Designing a small binder against the InsH transposase N-terminal domain

A histidine near the end of a helix was the landmark of this site, a polar ring bordering a stretch of leucines, isoleucines and phenylalanines. It belonged to the target, a transposase InsH N-terminal domain-containing protein from Eubacteriales. All structures and outcomes here were computed, and none was measured.

Target sequence: MRIWLFEVMFAVFRENTLHRQEKLFNNLSGMDPRYKKRLEESWAGLFYKHVFCQIDERLFSPLYSSDNGRPNFPINILVALEIIKHLKNFTDEVLFDAFAYDFQISYALGLRNIGERYFARRTFYDFRARLYQYTLEHTPRKEV

Starting binder, 64 residues: SEEIIVRYKSKDGKFILSLFYRDGVLYIRLERPDGVKEQRIPEMLKEYIIMFMEFATKDDFEKQ

Predicted structure:
């Protein structure tokens, strides 16, 4: 089953990317402005703006507060990767390949050059294990 | 039974997207004409999933 939450929630999975652009010395700088605009309007642009930029790393401090295992890799990117895995229904292998080689995924994570960040798989697996084992019962702000 | 946090139905009536608790565990579920799928969601991601769902469903879904 190849259709999942992103495709359903947007009703149209747009072919990602046609942009009018700004001057950045990165992979966006070389992109046709029409593709850049489509990228900004895609699920990746929405995710970057409304989810990734809103991640508060302090909320995840408790995962590591009594352990010397804190990663040397950005926790907000690890959080976002786990969210994307669920929302796109990726396997871990597809997720890792997408992180490494898919510019739309990179864009969603605030990365503007393909392949500019690396993490060992154990870094992600350890993060996930802590995330699933963490059982703090916090009432989030009420949803209306 | 299930405690619904948010639920959206597509305007054409074909899809239902729900975030809910079952026995204290958080899930997301998509109901489609051809089947139902659900996934467990780590509790700490709840608010970010809610935030994305609100923006992603804005045009083509109605909140239940």
């Amino acid at each position: 089953m190849r259709i999942w939450l992103f495709e359903v929630m947007f009703a149209v999975f747009r072919e990602n990317t046609l942009h009018r652009q700004e001057k950045l010395f990165n992979n966006l700088s070389g992109m046709d402005p029409r593709y850049k605009k489509r990228l900004e309007e895609s699920w990746a642009g929405l995710f970057y703006k409304h989810v990734f930029c809103q991640i508060d790393e302090r909320l995840f401090s408790p995962l590591y507060s009594s352990d010397n295992g804190r990663p040397n890799f950005p926790i907000n990117i690890l959080v976002a990767l786990e969210i994307i895995k669920h929302l796109k229904n990726f396997t871990d292998e597809v997720l890792f390949d997408a992180f490494a080689y898919d510019f739309q995924i990179s864009y969603a994570l605030g990365l503007r050059n393909i392949g500019e960040r690396y993490f060992a798989r154990r870094t992600f697996y350890d993060f996930r294990a802590r995330l699933y084992q963490y059982t703090l019962e916090h009432t989030p702000r009420k949803e209306v | 039974s299930e405690e619904i946090i948010v639920r959206y139905k597509s305007k054409d009536g074909k899809f239902i997207l729900s975030l809910f608790y079952r026995d204290g565990v958080l899930y997301i579920r998509l109901e489609r004409p051809d089947g139902v799928k659900e996934q467990r969601i780590p509790e700490m991601l709840k608010e970010y999933i809610i935030m994305f769902m609100e923006f992603a469903t804005k045009d083509d879904f109605e909140k239940q």

The binder met the target with a helix, several strands and a short loop leading into the helix. Each mutant was made from the best binder so far, the incumbent, and compared with it.

The first mutant changed Pro42 to Gln and ranked lower. The proline, in the loop before the binder's helix, had rested against target His86, Leu131 and Tyr132. With glutamine there was no reliable placement on the target, perhaps because the ring had both stiffened the loop and supplied a compact nonpolar surface.

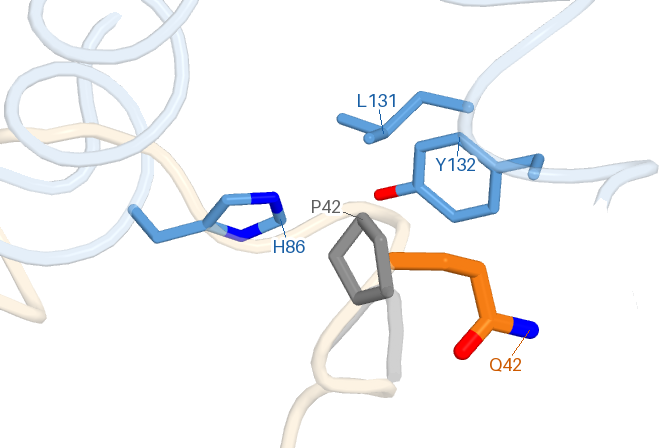
Pro42 to Gln on the earlier pose, with the old side chain gray, the new one orange, and target His86, Leu131 and Tyr132 blue. Each close-up shows one of several predicted models, with close polar atoms joined by dashes; the text counts only contacts that most of the models share.

Replacing Gln39 with Val was predicted to be harmful. From the binder's fourth strand, the glutamine had touched target Trp4 and hydrogen-bonded to His86 and Asn89. Valine is short and has no polar side-chain atoms, which may explain why the complex became uncertain.

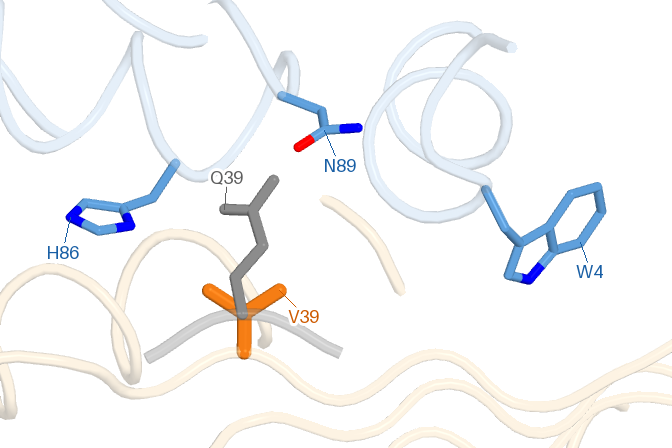
Gln39 to Val beside target Trp4, His86 and Asn89.

Arg7 to Lys, combined with Gln39 to Val, came out behind in the prediction, again without a dependable pose. Arg7, on the first strand, had made no persistent target contact, and the valine had already been enough to cause such a loss.

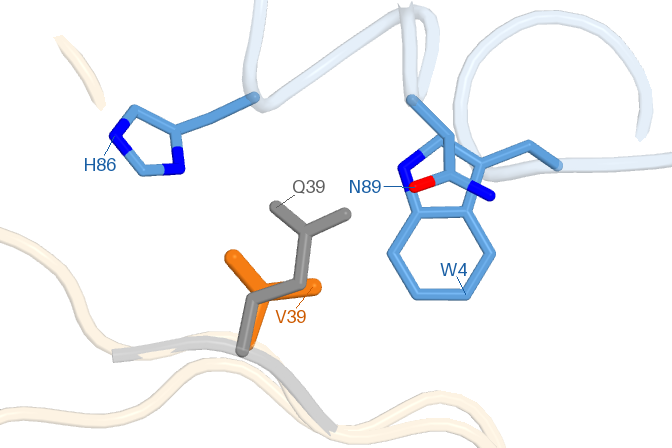
Gln39 to Val on the earlier pose, with target Trp4, His86 and Asn89.

With Met44 to Leu and Phe55 to Lys, the modelled interface improved greatly, and this mutant became the incumbent. Both positions lay on the binder's helix and kept their partners: target Phe60, Leu63, Leu131 and Tyr134 for the leucine, and His50 for the lysine. Binder Glu43 also gained a contact with target Leu136. Leucine may have filled its hydrophobic pocket with less flexibility, and lysine may have suited a more polar edge, but their contributions could not be separated.

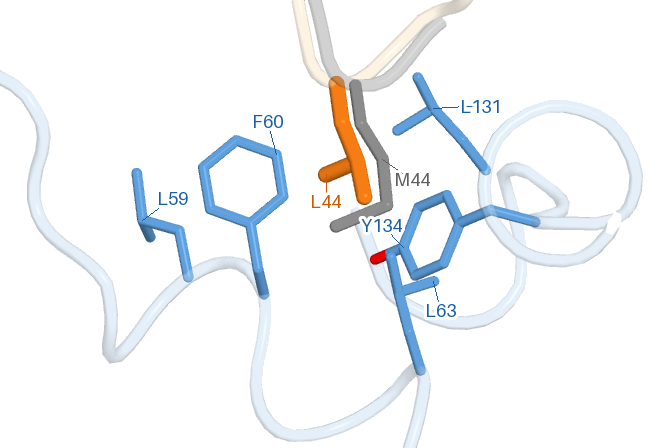
Met44 to Leu among target Leu59, Phe60, Leu63, Leu131 and Tyr134.

Gln39 to Tyr together with Arg40 to Met was predicted to be harmless but no real gain, so the incumbent stayed. Tyrosine kept the hydrogen bond to target Asn89 while giving up Trp4 and His86, and methionine lay against target Tyr132 as arginine had. Binder Asp23 gained a salt bridge to target Lys142, while binder Glu43 and Leu44 lost target Leu136 and Leu63, respectively. Gains and losses may have cancelled.

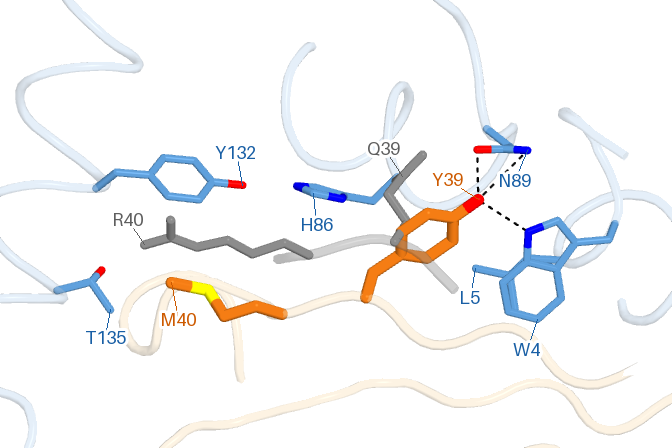
Gln39 to Tyr and Arg40 to Met, with target Trp4, His86, Asn89 and Tyr132.

The mutant carrying Ile41 to Met was predicted to bind more weakly. Either side chain at this loop position touched target His86. Binder Glu43 gained a backbone hydrogen bond to target Thr135 but lost Leu136, and binder Leu44 lost target Leu63. The branched isoleucine possibly held the loop in a better shape.

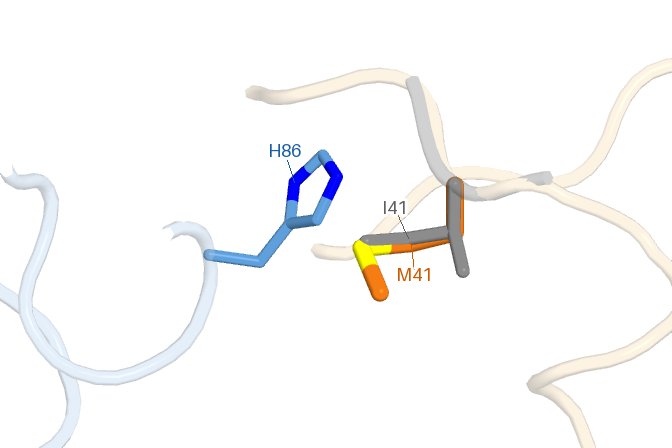
Ile41 to Met next to target His86.

Leu45 to Ala with Phe52 to Leu ranked far lower. On the binder's helix, Leu45 had fitted among target Phe60, Glu82, Ile83 and Leu131, while Phe52 had covered a broad patch including target Phe6, Met9, Phe47, Val51 and Leu87. Shrinking both probably hollowed out the hydrophobic core of the interface, and no convincing complex remained.

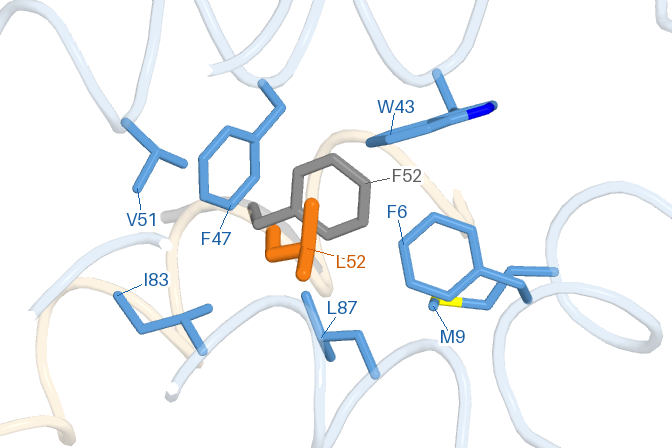
Phe52 to Leu on the earlier pose, among target Phe6, Met9, Trp43, Phe47, Val51, Ile83 and Leu87.

When Leu45 alone was changed to Tyr, the modelled interface deteriorated sharply and the binder's position became unclear. The leucine's pocket between target Phe60, Ile83 and Leu131 presumably had too little room for a rigid ring tipped with a hydroxyl.

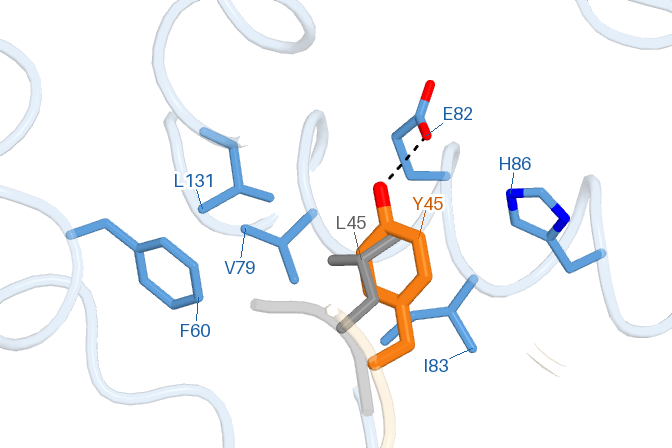
Leu45 to Tyr among target Phe60, Val79, Glu82, Ile83, His86 and Leu131.

Gly24 to Asn and Pro42 to Val together came out far behind in the prediction. The glycine, in another binder loop, had only grazed target Leu136, whereas the proline had sat against Leu131 and Tyr132. No trustworthy pose emerged. The earlier glutamine result cast suspicion on losing the proline, although the asparagine could have contributed.

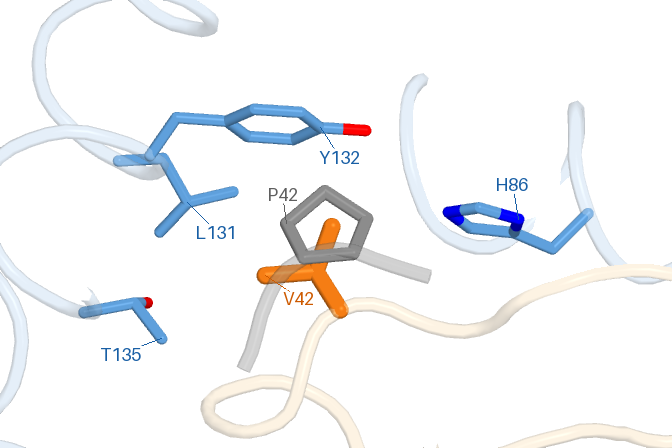
Pro42 to Val near target His86, Leu131, Tyr132 and Thr135.

Changing Tyr48 to Trp and Phe52 to Tyr was predicted to be very harmful. Tyr48, midway along the binder's helix, had nestled among target Val51, Ile55, Phe60 and Ile83 and hydrogen-bonded to the backbone of Asp56. The mutant could not be placed with confidence. Tryptophan may have crowded that pocket, or the added hydroxyl at position 52 may have lacked a partner in its nonpolar surroundings.

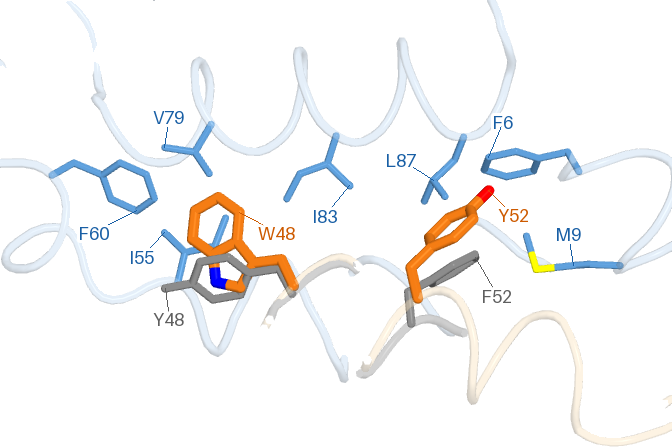
Tyr48 to Trp and Phe52 to Tyr on the earlier pose, with target Phe6, Met9, Ile55, Phe60, Ile83 and Leu87.

Leu30 to Val ranked higher and was carried forward. The leucine, on the third strand, had touched target Trp4, Leu5 and Val8, whereas valine made no lasting contact. The binder shifted, and new hydrogen bonds joined binder Gln39 to the backbone of target His86, and the backbones of binder Arg40 and Glu43 to target Tyr132 and Thr135. Although Glu43 lost target Leu136, removing the leucine seemed to let the binder settle more favorably.

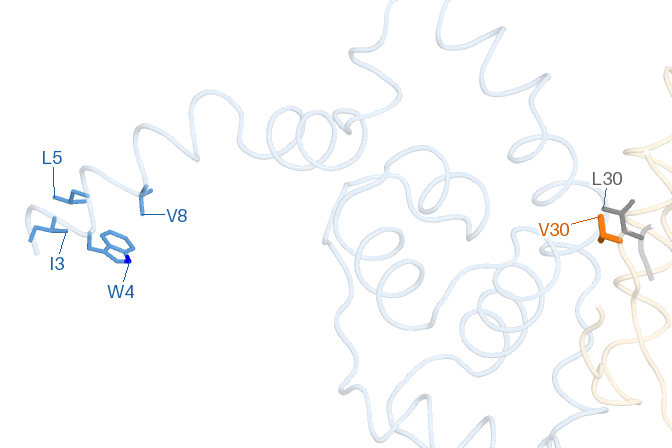
Leu30 to Val beside target Ile3, Trp4, Leu5 and Val8.

With Lys55 to Tyr, the binder was predicted to bind more weakly. Tyrosine kept the contact with target His50 and added Phe13, and the pose moved. The extra contact did not explain the decline, though the result fitted a preference for lysine over an aromatic ring here.

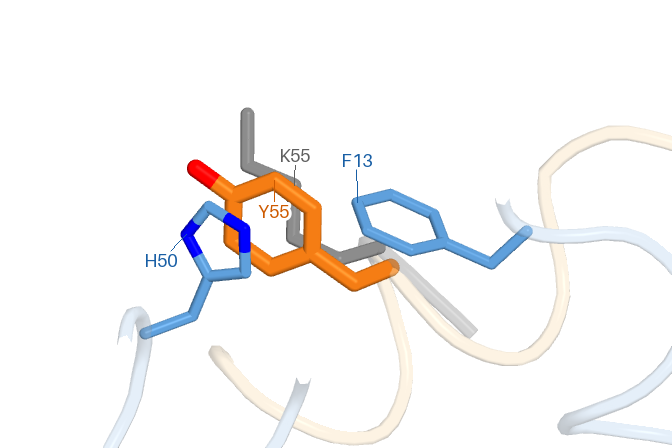
Lys55 to Tyr with target Phe13 and His50, the old binder laid onto the new pose.

Arg40 to Lys paired with Tyr48 to Phe ranked much lower. Arginine had lain against target Tyr132 and Leu136, its backbone bonded to Tyr132, but lysine merely brushed His86. Phenylalanine kept the tyrosine's hydrophobic neighbors and added target Leu59, yet had no hydroxyl for the backbone of Asp56. Binder Glu43 also lost its bond to target Thr135. The missing hydrogen bonds were a plausible cause, though neither replacement was tested alone.

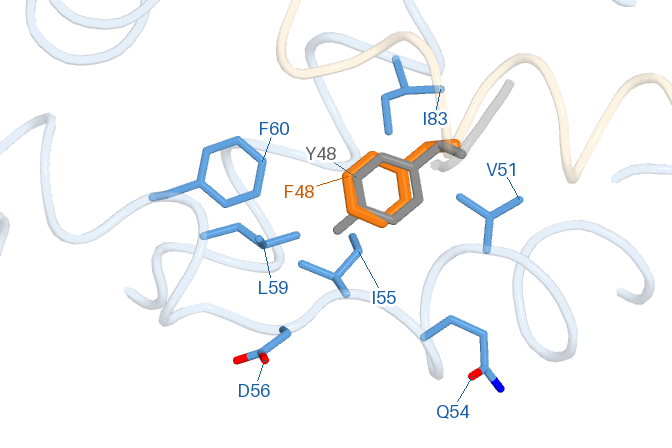
Tyr48 to Phe among target Val51, Ile55, Asp56, Leu59, Phe60 and Ile83.

The modelled interface deteriorated badly with Leu44 to Lys and Ala56 to Tyr, leaving no credible pose. Leucine had packed against target Phe60, Leu131 and Tyr134, and alanine had scarcely reached Leu46. Burying a charge in the leucine's pocket was probably costly, and the much larger tyrosine may also have clashed.

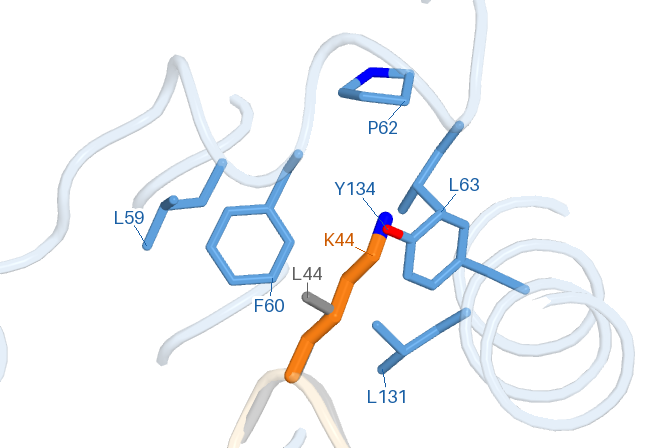
Leu44 to Lys on the earlier pose, among target Leu59, Phe60, Leu63, Leu131 and Tyr134.

Ile41 to His came out well behind in the prediction. The isoleucine had leaned on target His86, and with histidine the binder found no settled position. Like methionine, histidine lacks a branch next to the backbone, and its polarity may have added to the penalty.

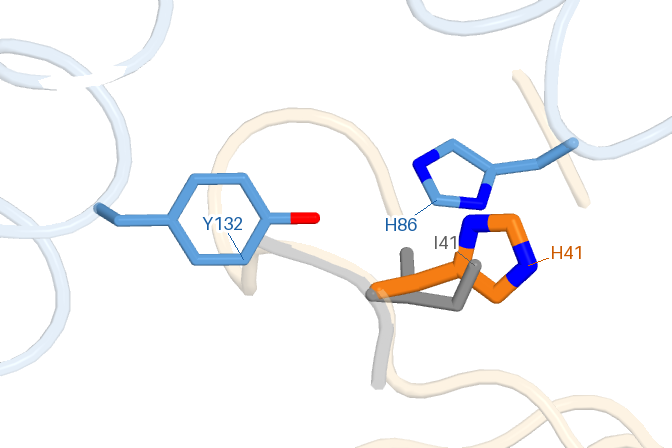
Ile41 to His near target His86 and Tyr132.

Pro42 to Arg along with Tyr48 to Ile was predicted to be strongly harmful, and the pose was again uncertain. A long charged chain replaced the proline beside target Leu131 and Tyr132, while isoleucine could offer neither the tyrosine's ring nor its bond to target Asp56. Either change might have sufficed.

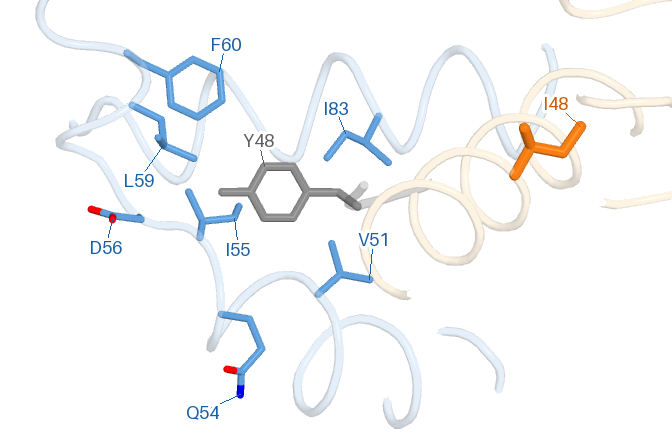
Tyr48 to Ile on the earlier pose, among target Val51, Ile55, Asp56, Phe60 and Ile83.

Val30 to Lys was predicted to be helpful, and this mutant became the incumbent. Where valine had made no regular contact, lysine reached target Asn89 and hydrogen-bonded to it and to the backbones of His86 and Leu87. Binder Gln39 gave up its own bond to the His86 backbone. Exposed carbonyls at the end of a helix welcome a positive charge, so the lysine probably capped this target helix.

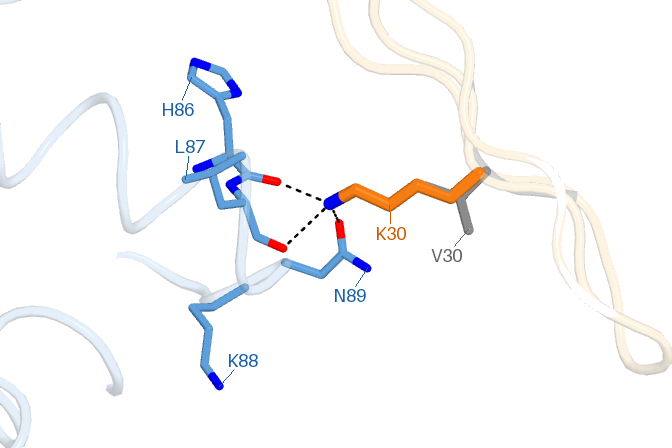
Val30 to Lys beside target His86, Leu87, Lys88 and Asn89.

Pro42 to Ile ranked far lower. Isoleucine kept target Leu131 but lost Tyr132, while binder Arg40 lost target Leu136 and binder Glu43 lost its bond to target Thr135. Since even a nonpolar substitute disturbed the neighbors, proline's shape and backbone constraint seemed to matter more than hydrophobicity alone.

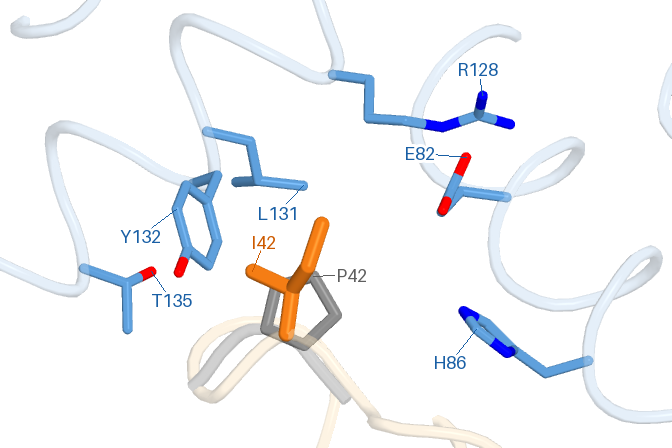
Pro42 to Ile among target Glu82, His86, Leu131, Tyr132 and Thr135.

The best design overall carried Leu30 to Lys (by way of valine), Met44 to Leu and Phe55 to Lys. It ranked far above the start, with a confidently predicted interface.

Final binder: SEEIIVRYKSKDGKFILSLFYRDGVLYIRKERPDGVKEQRIPELLKEYIIMFMEKATKDDFEKQ

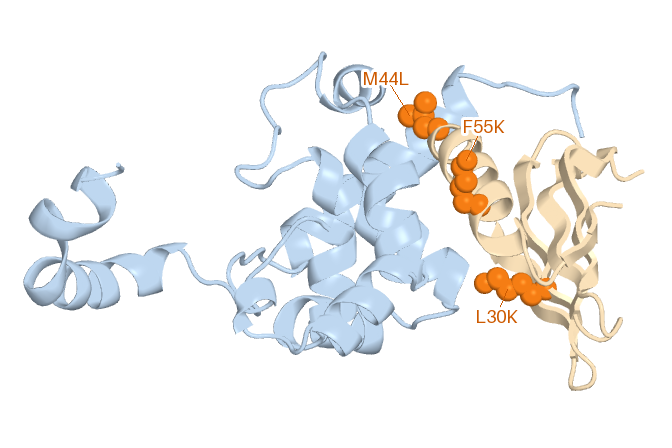
The whole final complex, with the target pale blue, the binder pale orange and the side chains that differ from the start as orange spheres.

The predictions favored a closely fitted hydrophobic face on the binder's helix: Leu44 and Leu45 against target Phe60 and Leu131, Tyr48 against target Ile55 and Ile83 with a bond to the Asp56 backbone, and Phe52 against target Phe47, Val51 and Leu87. Mutants that shrank, enlarged or charged these side chains fared poorly, although most carried a second replacement. In the binder's loop, the predictions preferred a branched Ile41 on target His86 and a rigid Pro42 on target Leu131 and Tyr132, with Arg40 and Glu43 bonding through their backbones alongside.

Around that core, the predictions favored polar side chains with reach: binder Lys30 at the helix end near target His86 and Asn89, a hydrogen-bonding residue such as glutamine at binder position 39, and lysine over tyrosine at binder position 55, beside target His50. They argued against valine at position 39, against giving up the proline, and against assuming that more hydrophobic contact at the edge would improve the design.